# Shaping a nanobody against ribonuclease VapC

The target was VapC, a bacterial ribonuclease of the kind found in toxin–antitoxin systems. The site was a largely helical surface combining acidic side chains, exposed backbone groups and a hydrophobic patch.

Target sequence: MVAADGSRRCDRVPRLKYLLDTHAFVWAAAEDDRLSAKAARVIATTAWEQLAISDVTLQEIGLLVHSRRLRLAGSPGTVLRPLLEFLTVLPITLDIAFTAPSLPLAHGDQFDRIIAATAKVHRLVLVSKDANIAEAGIVETLW

Starting nanobody: EVQLVESGGGVVQPGGSLRLSCVASRIFDIVGTRAWYRQTPGNQRDWLATITPKSRTYYADSVKGRFTVSRDNAKNTVYLQMNSLRPEDTALYYCRDQAINYWGQGTLVTVSS

Numbering runs sequentially along each chain, not by an antibody scheme. At the start, the binder's CDR2 reached from target Glu31 and Asp33 to the helix bearing Arg41, Ala44 and Thr45. CDR3 met target Trp48, Glu49 and Phe86, while CDR1 touched target Pro82.

All structures were computed, and the effect of each swap was inferred from those predictions rather than measured. Each round changed the parent, meaning the best binder so far, and only an improvement replaced it.

## Round 1: T50R

Binder Thr50, in CDR2, rested against target Ala44. Swapping it for arginine sharply decreased predicted affinity. The variant could not be placed reliably, perhaps because a long, charged side chain had no room against the helix.

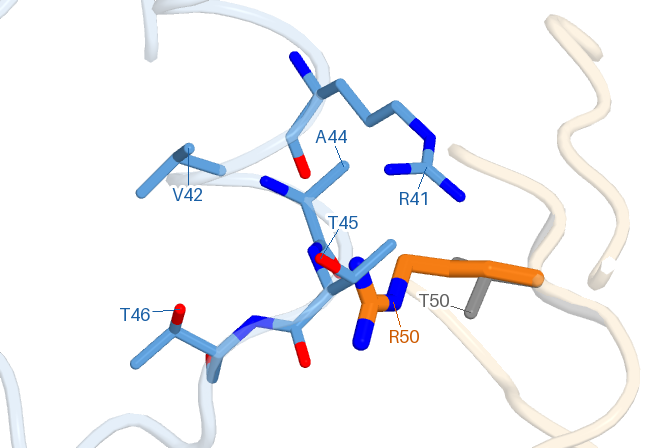
T50R is overlaid on the parent's pose, with the old side chain gray, the new one orange and target residues, including Arg41, Ala44 and Thr45, blue. Throughout, dashed lines are the polar contacts of just the one model drawn; some don't hold up in repeat predictions, and the text doesn't count them.

## Round 2: T52F, Y58Q and A99F

In CDR2, Thr52 hydrogen-bonded to target Glu31, and Tyr58 lay across target Arg41, Ala44 and Thr45. In CDR3, Ala99 touched target Phe86. The variant was predicted to bind far more weakly, and no dependable arrangement emerged. Losing a hydroxyl, removing a ring or adding bulk could each have been responsible.

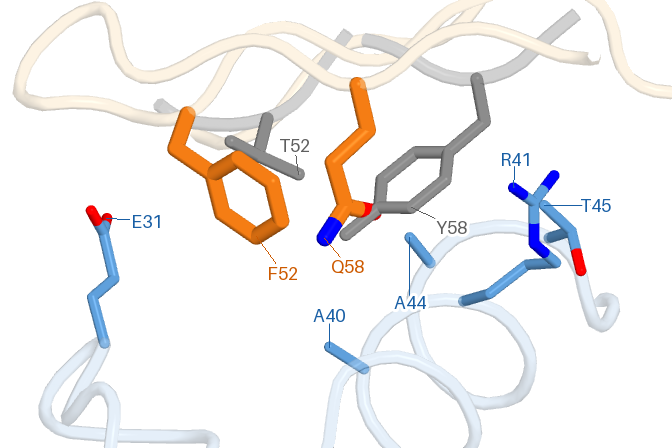
Y58Q and T52F are shown with target Glu31, Arg41, Ala44 and Thr45.

## Round 3: F28Y

Phe28, in CDR1, had no consistent contact with the target. Tyrosine left predicted affinity about the same. The binder shifted and its Tyr58 lost target Thr45, but the added hydroxyl found no lasting partner, which probably explained the indifference.

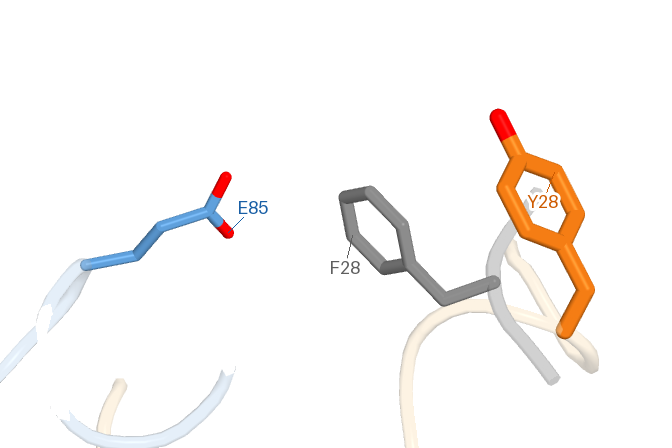
F28Y is shown with target Glu85.

## Round 4: T33P

Thr33, in CDR1, only grazed target Ala44. With proline there, predicted affinity increased, and T33P was carried forward.

Binder Pro33 nestled against target Ala44 and Trp48. In the shifted pose, binder Gln98 traded a hydrogen bond to the backbone of target Ile43 for one to Thr45. Binder Asn101 reached target Ala47, although binder Arg96 lost its salt bridge to target Glu49. Proline's nonpolar ring plausibly suited this hydrophobic spot better than a hydroxyl, and may have stiffened the loop.

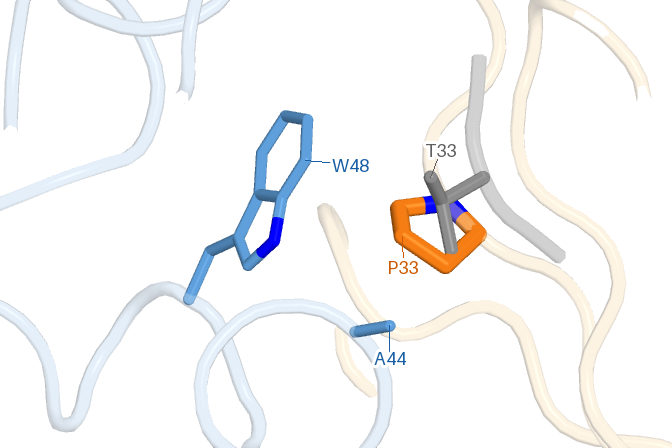
T33P appears beside target Ala44 and Trp48.

## Round 5: Y102H

Tyr102, at the end of CDR3, had no regular partner on the target. The histidine variant was predicted to bind about as tightly as the parent. Binder Gln98 lost some contact with target Thr45, while the new ring stayed unengaged and so presumably mattered little.

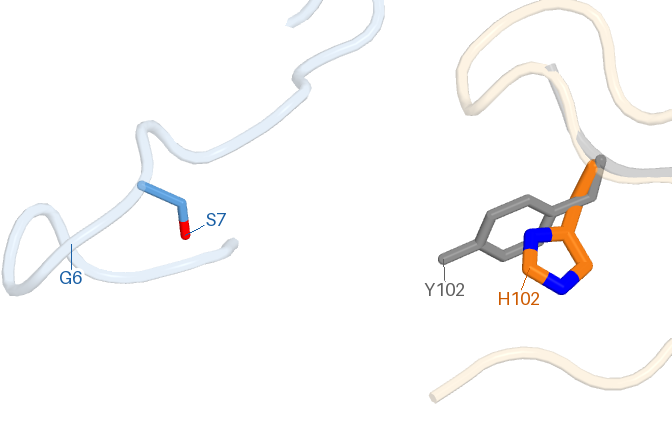
Y102H is shown with target Gly6 and Ser7.

## Round 6: R56K

Arg56, in CDR2, leaned on target Glu31, hydrogen-bonded to its backbone and formed a salt bridge with target Asp33. Lysine matched the parent in silico and was not kept. It reproduced these interactions, though binder Asn101 lost target Ala47. Either long, positive side chain apparently suited this acidic patch.

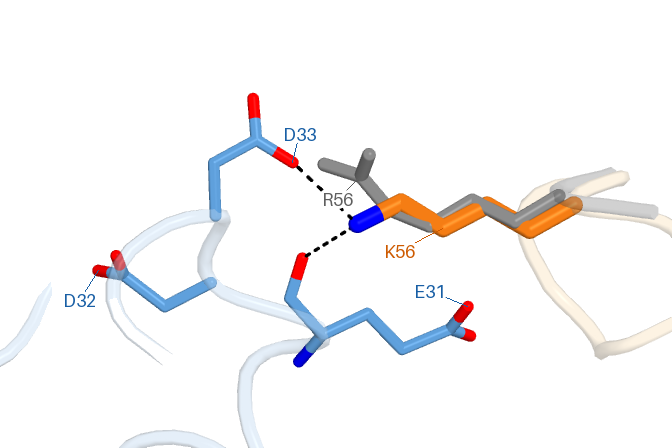
R56K appears with target Glu31, Asp32 and Asp33.

## Round 7: Y102R

Binder Tyr102, still without a stable contact, was swapped for arginine. Predicted affinity hardly moved. Arginine found no partner either, so its charge probably had little to act on.

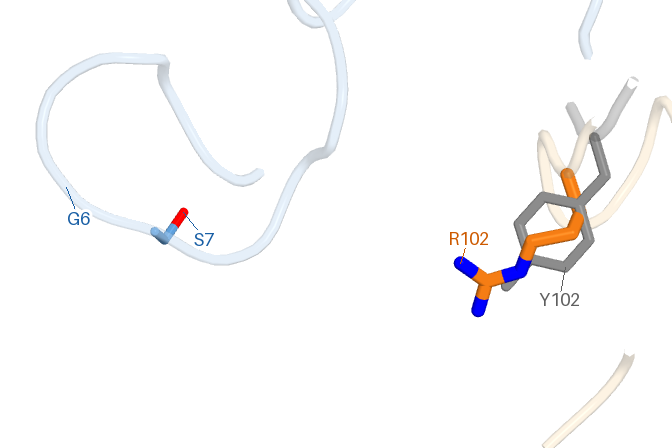
Y102R is shown with target Gly6 and Ser7.

## Round 8: I100T

Ile100, in CDR3, sat against target Phe86. The threonine variant was predicted to bind more tightly and became the parent.

Binder Thr100 still touched that ring, while a shift in pose loosened binder Gln98 from target Thr45 and binder Asn101 from target Ala47. Threonine keeps isoleucine's branching in a smaller, more polar form, which may have fitted better, but the contacts did not explain the gain.

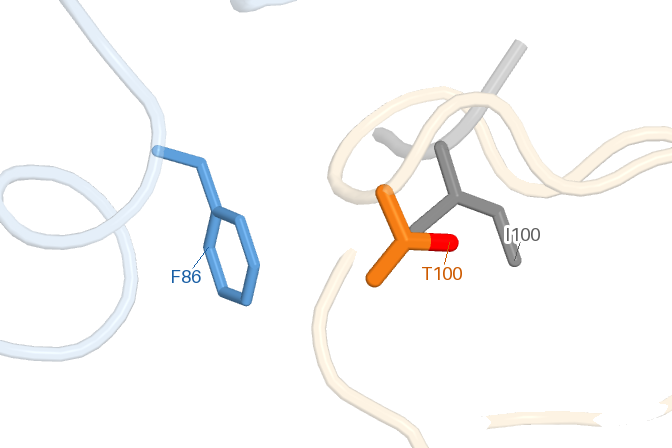
I100T appears beside target Phe86.

## Round 9: Q98V, T100P and Y102D

Binder Gln98 hydrogen-bonded to the backbone of target Ala44 and Thr45, and paired main chain to main chain with target Trp48. Binder Thr100 touched target Phe86, and binder Tyr102 now reached target Arg8. Together, these swaps were expected to reduce affinity greatly.

The binder had no trustworthy placement. Valine lacks glutamine's hydrogen-bonding amide and proline restricts the backbone, so CDR3 may have lost its fit, though no swap could be singled out.

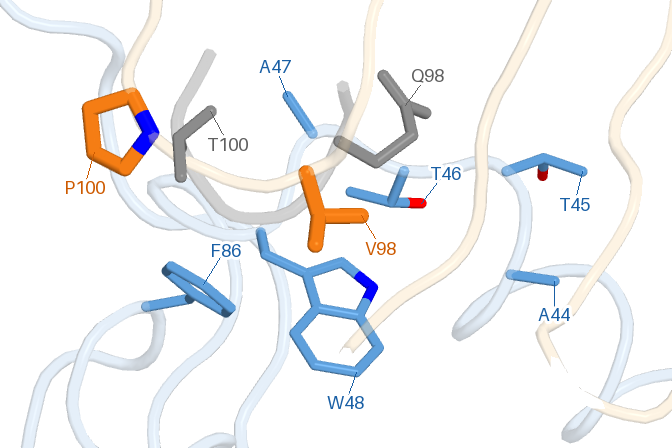
Q98V and T100P are shown with target Ala44, Thr45, Trp48 and Phe86.

## Round 10: F28Y

This swap was repeated on the newer parent, where binder Phe28 still lacked a persistent contact. Predicted binding was essentially unchanged, probably because tyrosine also stayed clear of the target.

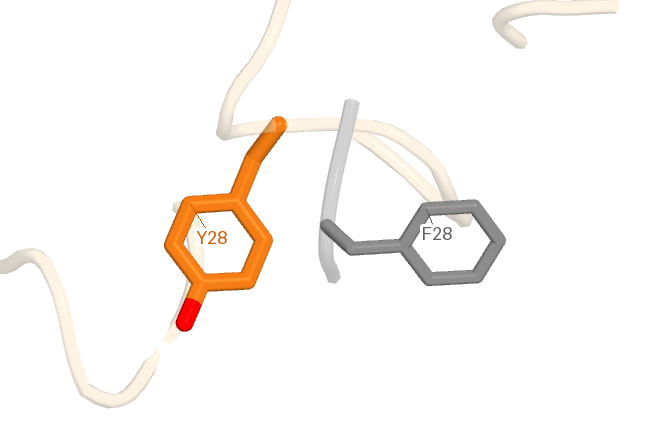
F28Y is shown with the parent overlaid on the new pose and no target residue near enough to draw.

## Round 11: P33T, A99S and T100L

Binder Pro33 touched target Ala44 and Trp48. In CDR3, Ala99 met target Trp48 and Phe86, and Thr100 also met Phe86. The combination underperformed by a wide margin in silico.

The pose moved: binder Thr33 disengaged, Ser99 kept only target Trp48, and Leu100 merely brushed target Phe86. Binder Gln98 lost hydrogen bonds to target Thr45 and Trp48, although binder Arg96 regained target Glu49. Given round 4, removing the proline likely contributed.

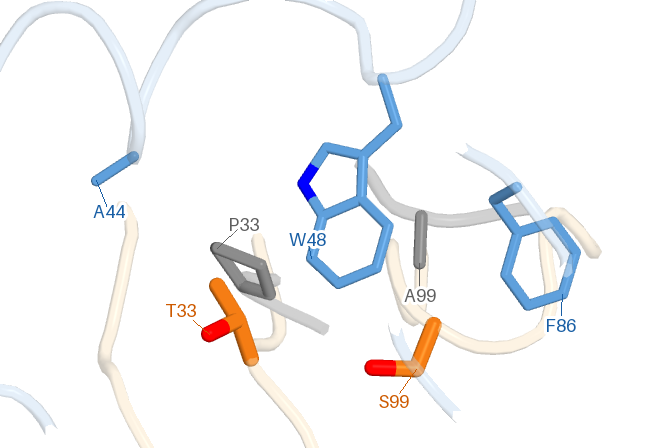
A99S and P33T appear with target Ala44, Trp48 and Phe86.

## Round 12: V31P, G32F and N101G

In CDR1, Val31 rested on target Pro82 and Phe86, and Gly32 skimmed target Trp48. In CDR3, Asn101 hydrogen-bonded to target Glu49. Predicted affinity increased greatly, and all three swaps entered the parent.

Binder Phe32 lay against target Trp48 and Phe86, whereas Pro31 had no stable contact and Gly101 only grazed target Arg8 and Glu49. The binder resettled, bringing its Phe28 onto target Phe86 and its Ile30 onto target Pro82 and Leu83, while its Trp47, Thr50 and Ala99 gave up contacts. Fuller coverage of the hydrophobic patch was a plausible cause, but no swap was tested alone.

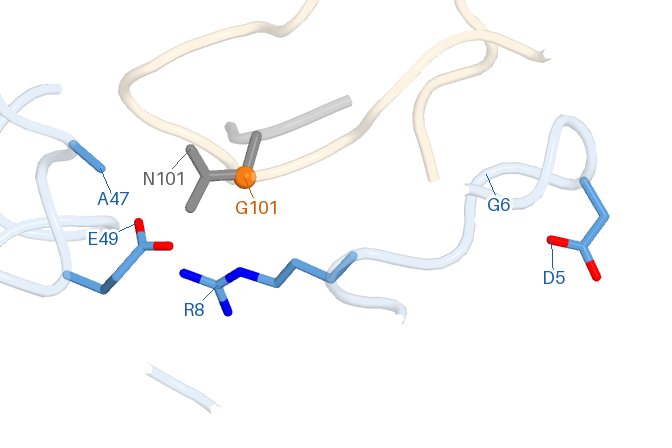
N101G is shown with target Arg8, Ala47 and Glu49.

## Round 13: Y102T

In the new parent, binder Tyr102 lay along target Ser7 and Arg8. Threonine made no appreciable difference to predicted affinity. Those contacts vanished and binder Trp103 left target Val2, while binder Ala99 regained target Phe86, possibly compensating.

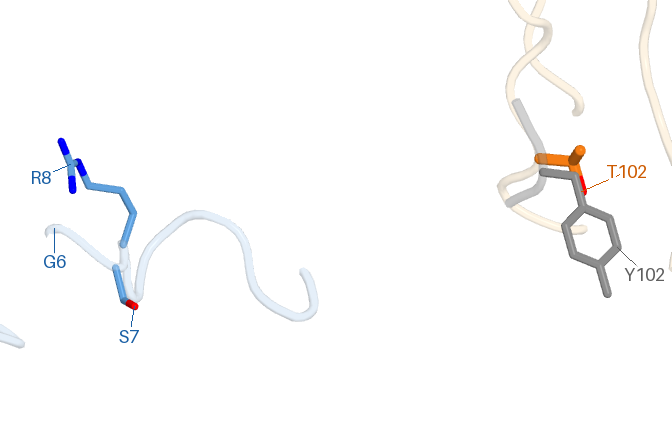
Y102T appears with target Gly6, Ser7 and Arg8.

## Round 14: Y102R

Arginine again replaced binder Tyr102, which this time touched target Ser7 and Arg8. The variant performed on a par with the parent in silico. Contacts changed just as with threonine, suggesting that the tyrosine's hold was dispensable.

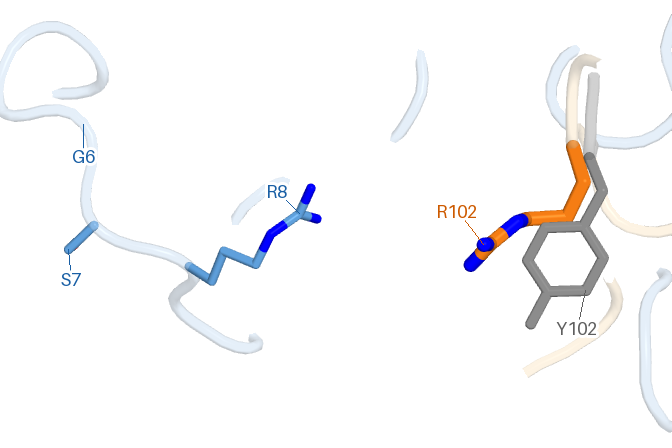
Y102R is shown with target Gly6, Ser7 and Arg8.

## Round 15: P53Y

Pro53, in CDR2, made only glancing contact with target Glu31. Tyrosine was predicted to diminish binding.

The new residue's backbone hydrogen-bonded to target Glu31, but binder Arg56 no longer leaned on that glutamate. Binder Phe28 and Ile30 also lost target Phe86 and Leu83, respectively. Proline may have served mainly to hold the loop in shape.

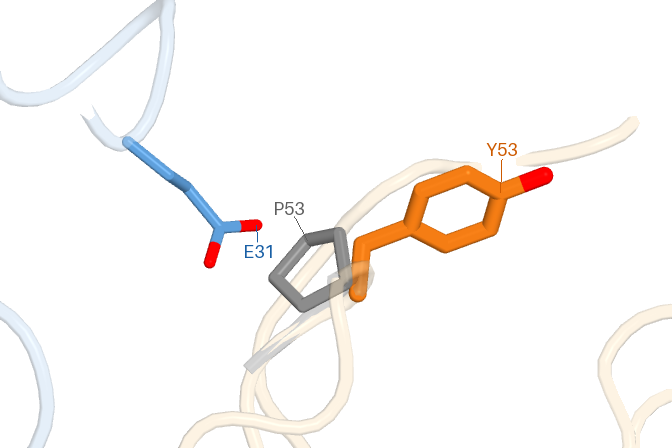
P53Y appears beside target Glu31.

## Round 16: T52Q, T100D and Y102I

Binder Thr52 hydrogen-bonded to target Glu31. Binder Thr100 touched target Phe86 and bonded through its backbone to target Arg8, and binder Tyr102 met target Ser7 and Arg8. This variant was predicted to bind much more weakly.

In an altered pose, binder Gln52 and Asp100 still touched target Glu31 and Phe86, respectively, but both hydrogen bonds were gone and binder Ile102 disengaged. Since position 102 had tolerated change, the likelier causes were the missing bonds or a negative charge beside an aromatic ring.

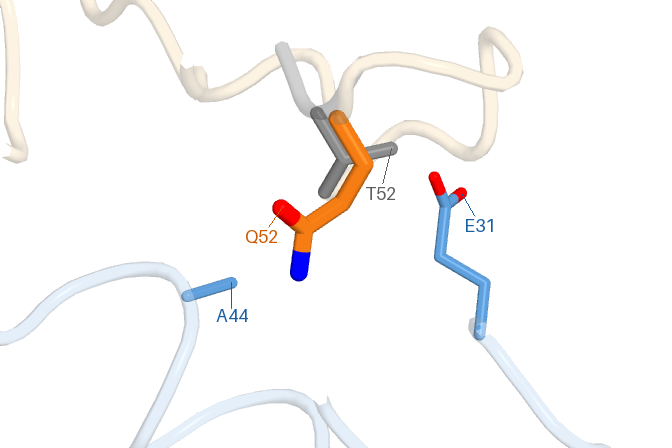
T52Q is shown with target Glu31 and Ala44.

## Round 17: Y102M

Methionine replaced binder Tyr102 alongside target Ser7 and Arg8. Predicted affinity held steady. The new side chain stayed off the target and other contacts changed as in round 13, again suggesting a permissive position.

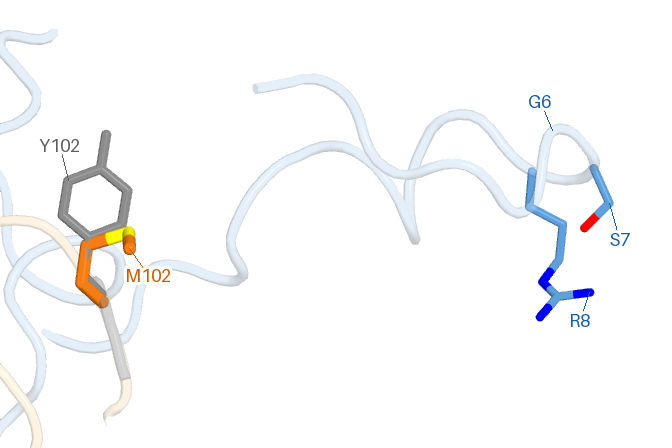
Y102M appears with target Gly6, Ser7 and Arg8.

## Round 18: I30W, P33M and R96E

Binder Ile30 touched target Pro82 and Leu83, binder Pro33 met target Trp48, and binder Arg96 formed a salt bridge with target Glu49. The swaps were expected to reduce affinity substantially.

The binder moved, leaving its Trp30 just brushing target Leu83, its Met33 on target Ala44 and its Glu96 paired with target Arg12. Excess bulk in CDR1 and the charge reversal were both plausible causes.

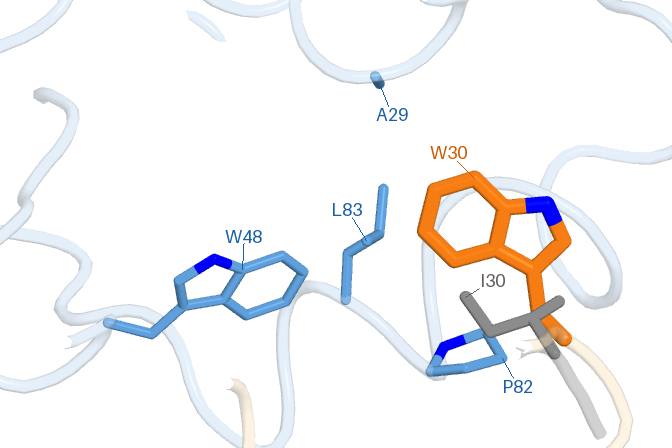
I30W is shown with target Trp48, Pro82 and Leu83.

## The resulting design

The best design came from round 12 and carried V31P, G32F, T33P, I100T and N101G. It was predicted to bind far more tightly than the start, with a confidently modelled interface.

Final sequence: EVQLVESGGGVVQPGGSLRLSCVASRIFDIPFPRAWYRQTPGNQRDWLATITPKSRTYYADSVKGRFTVSRDNAKNTVYLQMNSLRPEDTALYYCRDQATGYWGQGTLVTVSS

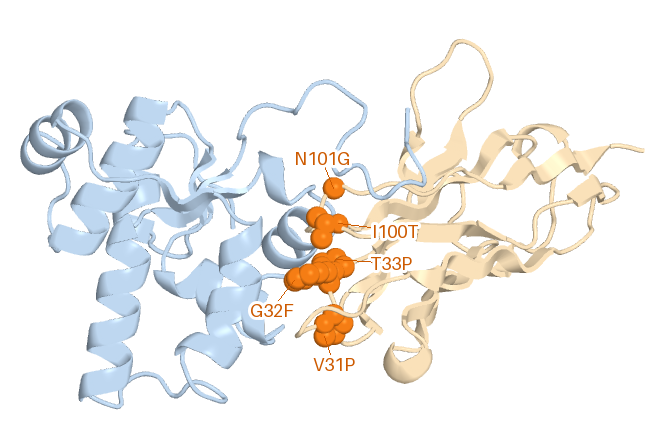
The whole complex is shown with the target pale blue, the binder pale orange and side chains that differ from the start as orange spheres.

## What this target wants from a binder

The predictions favored nonpolar cover for target Trp48, Pro82, Leu83 and Phe86. The binder supplied aromatic rings at 28 and 32, isoleucine at 30, proline at 33, and compact residues at 99 and 100. Only Pro33 and Thr100 showed their benefit as single swaps.

Around that patch, the favored designs matched polar groups. Binder Thr52 offered a short hydroxyl side chain to target Glu31, and arginine or lysine at 56 paired with target Asp33. Binder Tyr58 covered the target helix around Ala44, binder Gln98 bonded to the target backbone, and binder Arg96 faced target Glu49. Binder position 102 tolerated every single swap tried, without gain.

The predictions argued against arginine at binder position 50 and tyrosine in place of Pro53. Less certainly, because the swaps came in groups, they disfavored larger side chains at 30, 33, 52 and 99, negative charge at 96 or 100, and the loss of Tyr58 or Gln98.